Changing a nanobody against Enhancer of rudimentary homolog

Target, Enhancer of rudimentary homolog: MSHTILLVQPTKRPEGRTYADYESVNECMEGICKMYEEHLKRMDHISPSITYGISQLFDFIDDLADLSCLVYRADIQTYQPYDKDWIKEKIYVLLCWQAQQARK

Starting nanobody: QVQLVESGGGLVQAGGSLRLSCVVSGSVSNIAYMGWYRQAPGKQRELVAAITSGGWTYYVDSVKGRFTISKDNAKKTVYLQMNSLKPEDTADYFCNLNTYGSSYLNVWGQGTQVTVSS

In silico complex, binder last:
């Protein structure tokens, strides 16, 4: 378990800055996916379910003014920082794993 | 070689204030954040506050509303303003600097003691 702090700035306005804590990197990545899914739900109330491609999710992430996370490393008792590119990679891996599980 | 030098610690009564300073010497690129950690006797070192290169700030819940982290890029200094101090804030306070990238750099200062008496 690696405590993960997500730092989000949706627009260039600093007033919109927020953060969230997660118990793991995977939970943090799931949290970002849920943030996007809630964004989609606000835009389309008619569809019975939400579907999206990874390219649409990554466009959403790229449009955020800032997104980064701090991941706790127990071996050095320090939070290591990671940027959008790293986050996208981890989300891609997570979504691929989830797609495999859904086929079962 | 990058060095961090803390100052501003000391003894203060509960309810009082202190301002910690951390000066960066040497050259460093790709700073992701600087932060203050603290360690009380017999406890693990914990993150107290962080400030990113872009100015985004994070605080642990126990200090939120009481502590303020800020920076002065021209002086290469990060500050921790500590208000409404409580005895449970007593600890050794360490400045920390972290970078992005494959050449990850994690630098610690020597620490400055803060003691809050009841």
């Amino acid at each position: 378990m690696s405590h993960t702090i997500l730092l989000v700035q949706p627009t260039k306005r600093p007033e919109g800055r927020t953060y969230a804590d997660y118990e793991s990197v995977n939970e943090c990545m799931e949290g970002i996916c849920k943030m996007y899914e809630e964004h989609l739900k606000r835009m389309d109330h008619i569809s019975p379910s939400i579907t999206y491609g990874i390219s649409q999710l990554f466009d959403f992430i790229d449009d955020l003014a800032d997104l980064s996370c701090l991941v706790y490393r127990a071996d050095i008792q320090t939070y290591q920082p990671y940027d959008k590119d790293w986050i996208k990679e981890k989300i891609y891996v997570l979504l691929c794993w989830q797609a495999q599980q859904a086929r079962k | 070689q990058v060095q961090l030098v803390e100052s501003g610690g000391g003894l203060v009564q509960a309810g009082g204030s202190l301002r910690l300073s951390c000066v960066v010497s040497g050259s460093v690129s790709n700073i992701a954040y600087m932060g203050w950690y603290r360690q009380a006797p017999g406890k693990q070192r914990e993150l107290v506050a962080a400030i990113t290169s872009g100015g985004w700030t994070y605080y642990v819940d126990s200090v939120k509303g009481r502590f303020t982290i800020s920076k002065d890029n021209a002086k290469k200094t990060v500050y921790l303003q500590m208000n409404s101090l409580k005895p449970e804030d007593t600890a050794d306070y360490f400045c920390n600097l972290n970078t992005y990238g494959s050449s990850y750099l994690n630098v610690w200062g020597q620490g400055t003691q803060v003691t809050v008496s009841s």

The site is mostly strand surface. The binder's CDR2 faces target Ile5, Leu7, Tyr19 and the loop residue Arg17, while CDR1, CDR3 and some framework residues meet target Leu70 and the stretch from Thr78 to Asp83. Numbering runs sequentially along each chain, not by an antibody scheme.

All structures and binding changes here are computed, not measured. Each mutant is made from the current lead, initially the starting nanobody, and compared with it.

1. What does Y58P + N106S do? Binder Tyr58 rests against target Ile5 and Tyr19 and hydrogen-bonds to Asp21; binder Asn106 hydrogen-bonds to target Thr78. Prediction: affinity rises, and this becomes the current lead. Pro58 keeps only target Tyr19, and Ser106 just grazes Thr78. Binder Trp56 gains target Asp66 and a hydrogen bond to the Thr18 backbone, so a resettling of CDR2 may outweigh the losses.

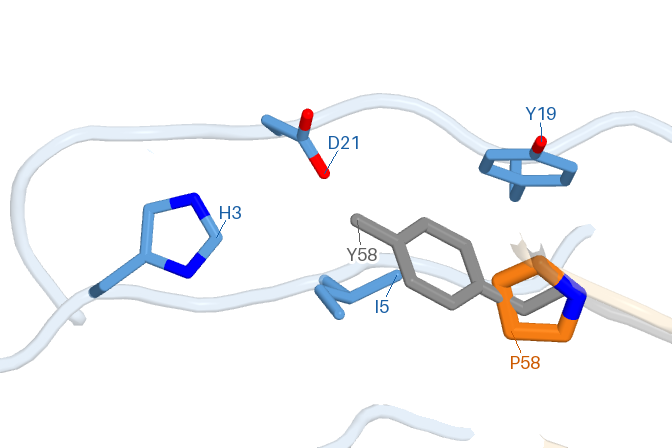
Y58P near target Ile5, Tyr19 and Asp21, with the old side chain gray, the new one orange and target residues blue. Only one of the repeated predictions is pictured each time, with dashes for its possible hydrogen bonds; the description keeps to bonds found in a majority of the models.

2. How does N96G + T99V + Y100W + Y104W fare? Binder Asn96 and Thr99 brush target Thr78 and Pro81, respectively; Tyr100 covers target Pro81 to Asp83, and Tyr104 meets Gln80 and Pro81. Prediction: binding is impaired, and the lead stands. Trp100 adds target Ser68, but Trp104 only skims Arg73. Losing the ring over target Gln80 and Pro81 may be the cost.

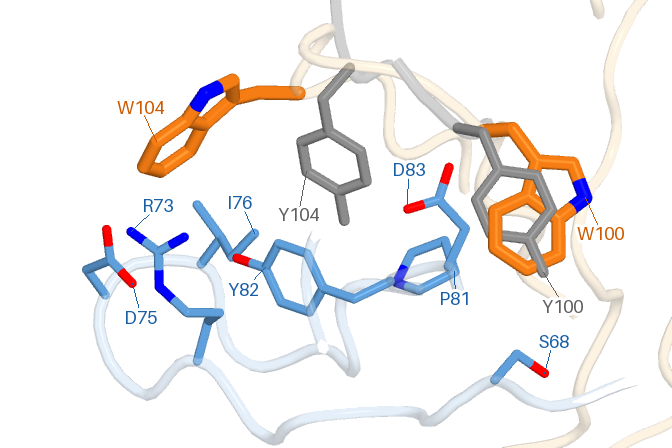
Y100W and Y104W with target Ser68, Arg73 and Pro81 to Asp83.

3. What follows from A32M + T52V + Y100L? Binder Ala32 touches target Pro81, Thr52 grazes Leu7, and Tyr100 spans Pro81 to Asp83. Prediction: binding improves, and all three changes carry forward. Met32 and Leu100 keep their predecessors' partners, while Val52 settles against target Leu7. Nonpolar side chains plausibly suit these leucine and proline surfaces, though no change is isolated.

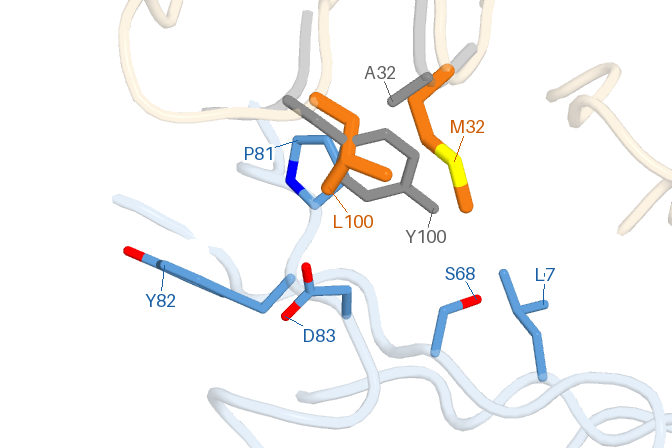
Y100L and A32M with target Ser68 and Pro81 to Asp83.

4. What about M32A + G54R + W56F + S106N? Binder Met32 contacts target Pro81, Gly54's backbone bonds to Arg17, and Ser106 brushes Thr78. Binder Trp56 lies against target Leu7 to Gln9, Arg17 and Asp66, hydrogen-bonding to the Val8 and Thr18 backbones. Prediction: affinity falls sharply, so the lead stays. No reliable complex emerges. Phenylalanine lacks tryptophan's hydrogen-bond donor, and Arg54 may repel target Arg17.

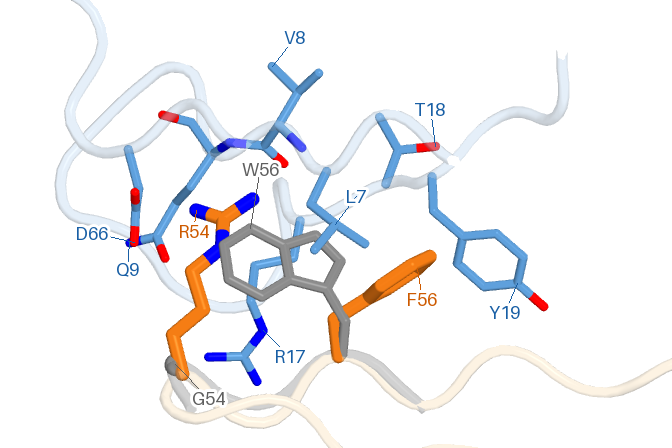
W56F and G54R, laid onto the lead's pose, near target Leu7, Arg17 and Asp66.

5. Where does G55D + W56F + P58Y take the design? Binder Gly55 grazes target Arg17, Trp56 fills the patch around Leu7, and Pro58 touches Tyr19. Prediction: binding is strongly impaired, and the mutant is dropped. Asp55's backbone bonds to target Arg17, and Tyr58 regains Ile5 and Asp21. However, Phe56 makes no hydrogen bonds and binder Tyr33 loses its bonds to target Thr78 and Tyr79, which may matter more.

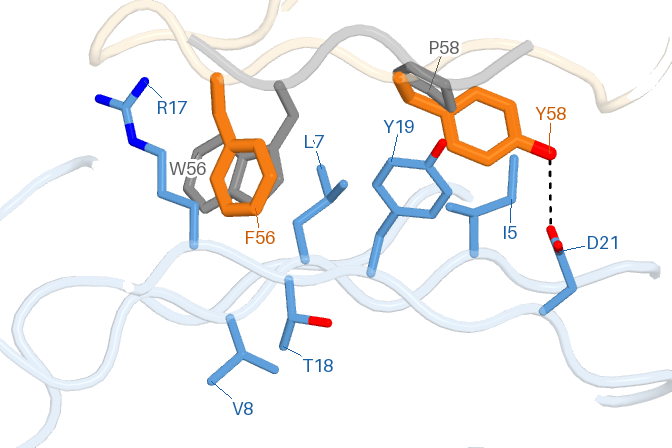
W56F and P58Y with target Ile5, Leu7, Arg17, Tyr19 and Asp21.

6. What is the effect of W56I + L100R? Binder Trp56 contacts the patch around target Leu7 and Arg17, and Leu100 lies along Pro81 to Asp83. Prediction: affinity drops steeply; neither change is kept. The binder's placement becomes uncertain. Isoleucine offers no polar group to that partly charged patch, and arginine may fit poorly beside target Pro81 and Tyr82.

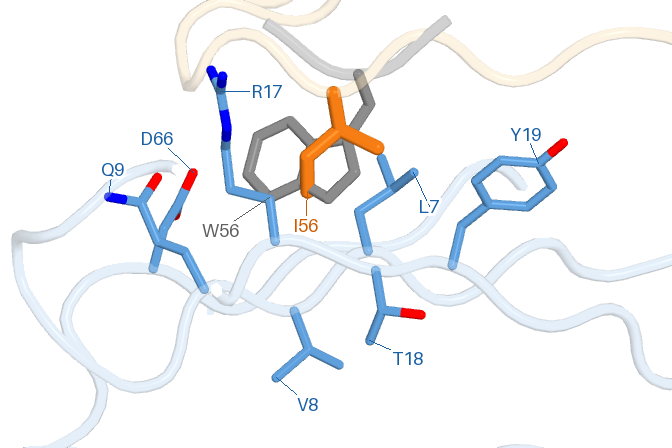
W56I with target Leu7 to Gln9, Arg17 and Asp66.

7. How does M32A + G55D + Y104D compare? Binder Met32 meets target Pro81, Gly55 skims Arg17, and Tyr104 leans on Ile76, Gln80 and Pro81. Prediction: binding is greatly weakened, leaving the lead in place. With no dependable structure the cause is unclear, but both smaller side chains would withdraw nonpolar cover from target Pro81.

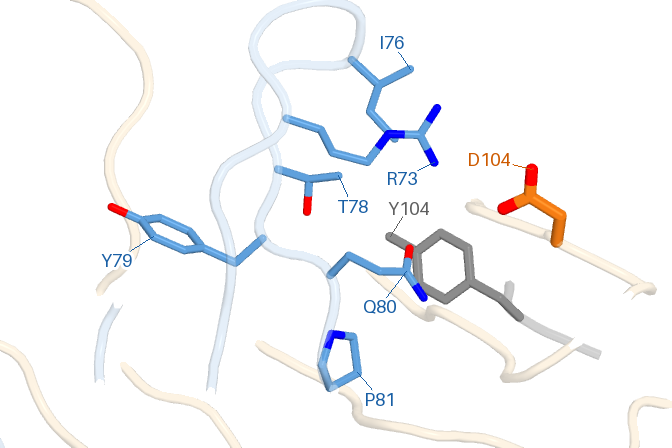
Y104D with target Ile76, Gln80 and Pro81.

8. What happens with Y33E + L100Y? Binder Tyr33 nestles against target Leu70, Tyr79 and Pro81 and hydrogen-bonds to Thr78 and the Tyr79 backbone; Leu100 contacts target Pro81 to Asp83. Prediction: a large fall in affinity, and the lead holds. The complex is poorly defined. Tyr100 was tolerated in the starting design, so the likelier cause is Glu33 bringing charge to a hydrophobic patch.

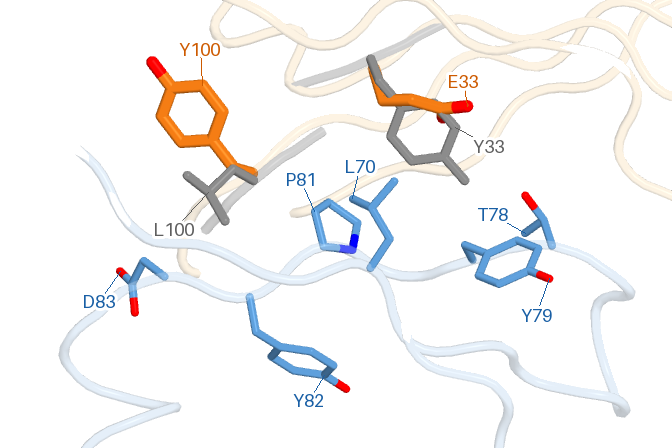
Y33E and L100Y, laid onto the lead's pose, near target Leu70, Tyr79 and Pro81.

9. What does Y33F + G54Q + T99I bring? Binder Tyr33 bonds to target Thr78 and Tyr79, Gly54's backbone bonds to Arg17, and Thr99 brushes Pro81. Prediction: binding is heavily impaired, so nothing carries forward. Phe33 keeps target Leu70 and Tyr79 but loses Pro81 and its hydrogen bonds. Gln54 merely grazes target Arg17, and Ile99 has no steady partner. The missing hydroxyl and the missing glycine could both contribute.

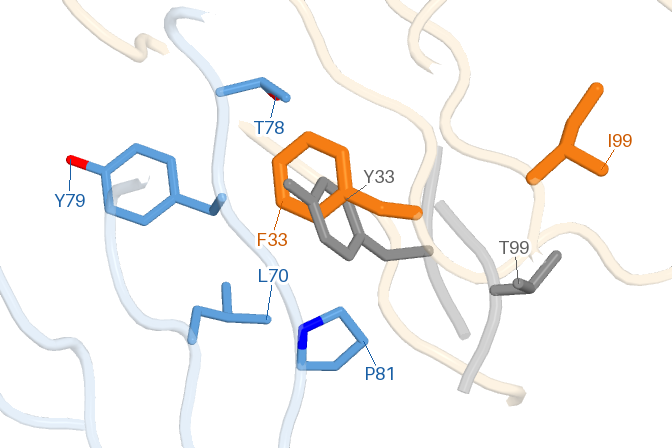
Y33F and T99I with target Leu70, Thr78, Tyr79 and Pro81.

10. And Y33D + N96L + N98R? Binder Tyr33 sits among target Leu70, Tyr79 and Pro81; Asn96 and Asn98 hydrogen-bond to target Thr78, and Asn98 also touches Pro81. Prediction: affinity plunges, and the lead is unchanged. No trustworthy docking results, perhaps because two charges now face a largely uncharged surface.

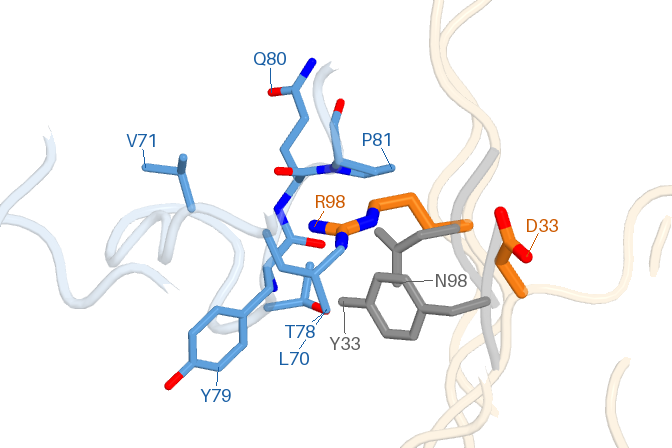
Y33D and N98R, laid onto the lead's pose, near target Leu70 and Thr78 to Pro81.

11. How does Y33R + G54R + Y59F + S106L perform? Binder Tyr33 contacts target Leu70, Tyr79 and Pro81, and Gly54 bonds to Arg17. Binder Tyr59 and Ser106 lightly touch target Tyr19 and Thr78, respectively. Prediction: binding is severely impaired, and the mutant is set aside. Its position on the target is unresolved. Arginines at 33 and 54 probably disturb both ends of the interface.

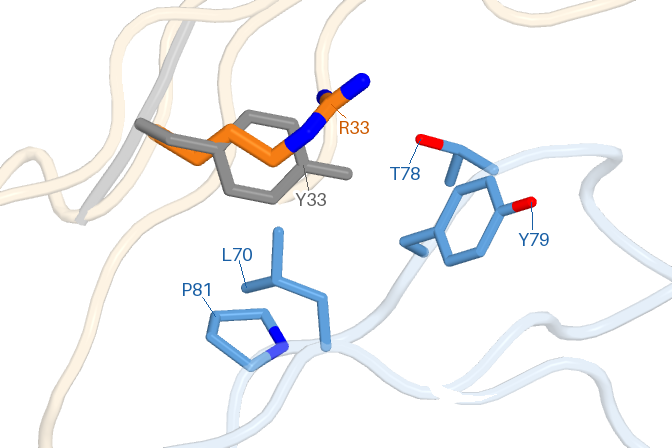
Y33R, laid onto the lead's pose, near target Leu70, Tyr79 and Pro81.

12. What comes of V52T + W56D + P58Y + Y59F? Binder Val52 contacts target Leu7, and Trp56 spreads from Leu7 to Arg17 and Asp66. Binder Pro58 rests on target Tyr19, which Tyr59 grazes. Prediction: affinity rises, making this the current lead. Asp56 keeps target Leu7 and forms a salt bridge with Arg17, despite the like charge of nearby Asp66. Tyr58 regains target Ile5, Phe59's backbone bonds to Tyr19, Gly55's bonds to Arg17, and Thr52 makes only light contacts. The charge pairing may compensate for the lost ring and several lost hydrogen bonds to target Thr78, though its share cannot be separated.

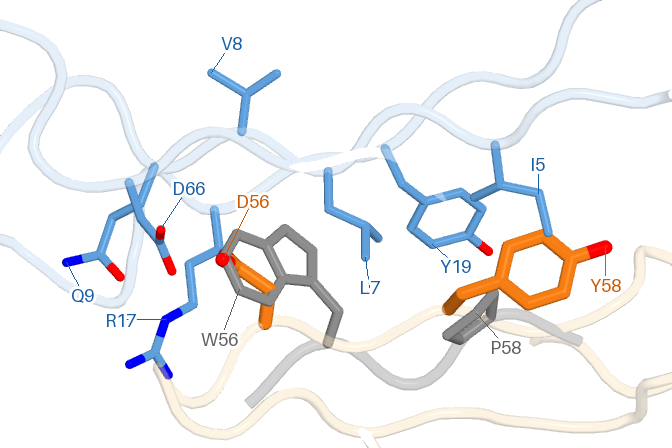
W56D and P58Y with target Ile5, Leu7, Arg17, Tyr19 and Asp66.

13. What does T52G + D56S + L100F change? Binder Thr52 skims target Leu7, Asp66 and Ser68, Asp56 pairs with Arg17, and Leu100 meets Tyr82 and Asp83. Prediction: affinity falls a long way, and the lead remains. Ser56 hydrogen-bonds to target Asp66 instead, Gly52 loses steady contact, and Phe100 keeps only Asp83. Binder Gly54 also releases target Arg17, so a looser hold on that arginine is a plausible cause.

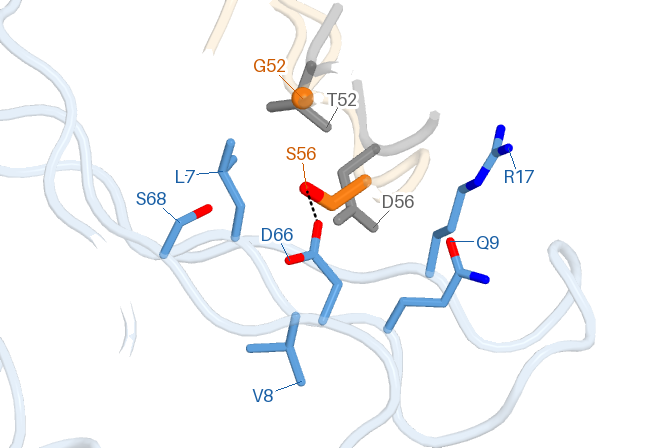
D56S and T52G with target Leu7, Arg17, Asp66 and Ser68.

14. How about G54N + G55W + T57W + N98Y? The backbones of binder Gly54 and Gly55 bond to target Arg17, Thr57 brushes Leu7 and Tyr19, and Asn98 touches Pro81. Prediction: binding suffers greatly, and the changes are discarded. No convincing complex forms. The added bulk may distort the glycine-rich turn or crowd target Pro81.

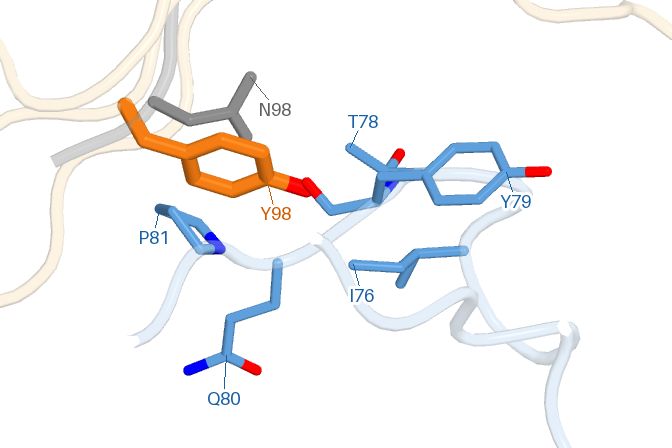
N98Y, laid onto the lead's pose, near target Thr78 to Pro81.

15. What results from A50K + G54L + Y58W? Binder Ala50 grazes target Leu70, Gly54 bonds to Arg17, and Tyr58 lies against Ile5 and Tyr19. Prediction: affinity is much reduced, so the lead stays. The arrangement of the chains is uncertain. Lysine would put charge beside target Leu70, and leucine may restrict a turn that needs glycine's flexibility.

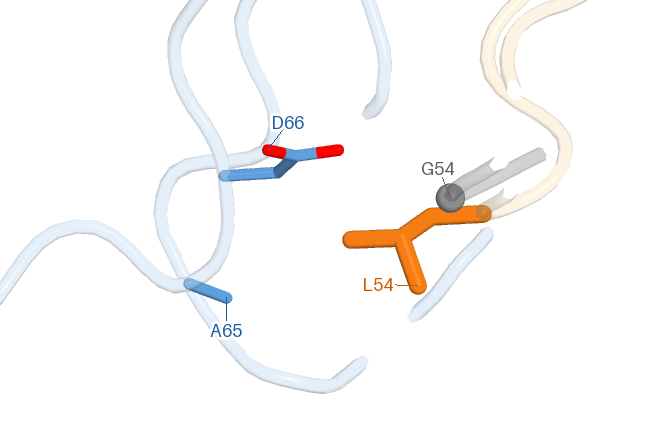
G54L, laid onto the lead's pose, near target Ala65 and Asp66.

16. How does D56F + N98F + Y104L + S106Y turn out? Binder Asp56 pairs with target Arg17, Asn98 touches Pro81, Tyr104 covers Gln80 and Pro81, and Ser106 skims Thr78. Prediction: binding is markedly impaired, and the mutant is dropped. It cannot be placed reliably. Phenylalanine cannot make the salt bridge, and the reshaped CDR3 may no longer fit around target Pro81.

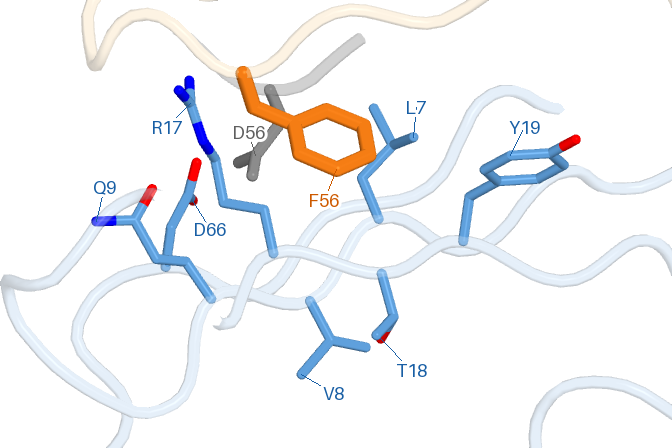
D56F with target Leu7, Arg17 and Asp66.

17. What does A50S + N96S + Y104A do? Binder Ala50 and Asn96 lightly touch target Leu70 and Thr78, respectively, and Tyr104 rests on Gln80 and Pro81. Prediction: affinity falls steeply, and the lead holds. The binding geometry is unresolved. Removing Tyr104's ring seems the likeliest cause, since the other two residues make little contact.

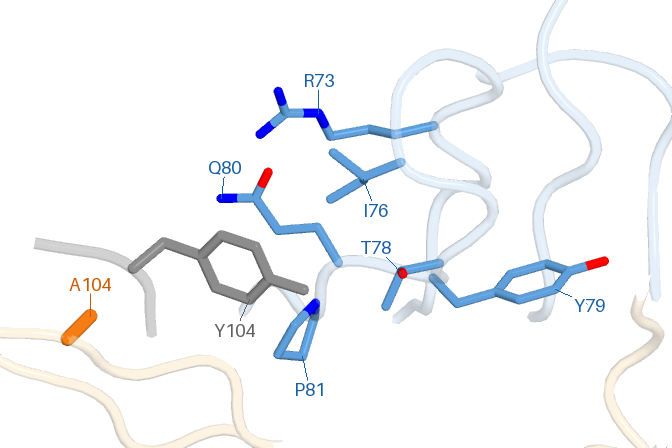
Y104A, laid onto the lead's pose, near target Ile76, Gln80 and Pro81.

The best design is mutant 12, which differs from the start by A32M + W56D + Y59F + Y100L + N106S. It has a confidently modelled interface and is predicted to bind far better than the starting nanobody.

Final sequence: QVQLVESGGGLVQAGGSLRLSCVVSGSVSNIMYMGWYRQAPGKQRELVAAITSGGDTYFVDSVKGRFTISKDNAKKTVYLQMNSLKPEDTADYFCNLNTLGSSYLSVWGQGTQVTVSS

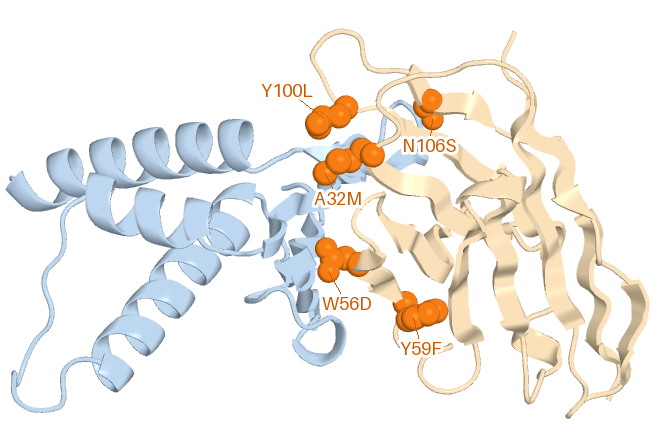
The whole final complex, with the target pale blue, the binder pale orange and side chains that differ from the start as orange spheres.

What does this target want? Every mutant combines changes, so these preferences are inferences. Around target Leu70 and Thr78 to Asp83, the predictions favor uncharged, closely fitting binder residues: Tyr33 with both ring and hydroxyl, Tyr104 over Gln80 and Pro81, a compact Asn98, and nonpolar Met32 and Leu100. Framework Tyr37, Leu47 and Trp108 support this patch but were never varied.

At target Arg17, the predictions favor binder Gly54 and Gly55, whose backbones hydrogen-bond to it, and a side chain at 56 that combines packing with a polar anchor: aspartate's salt bridge or tryptophan's hydrogen bonding. Beside target Tyr19, binder position 58 accepts tyrosine or proline.

They argue against replacing binder Tyr33, Gly54 or Tyr104, putting phenylalanine, isoleucine or serine at 56, enlarging Asn98, and bringing charge against target Leu70 and Pro81.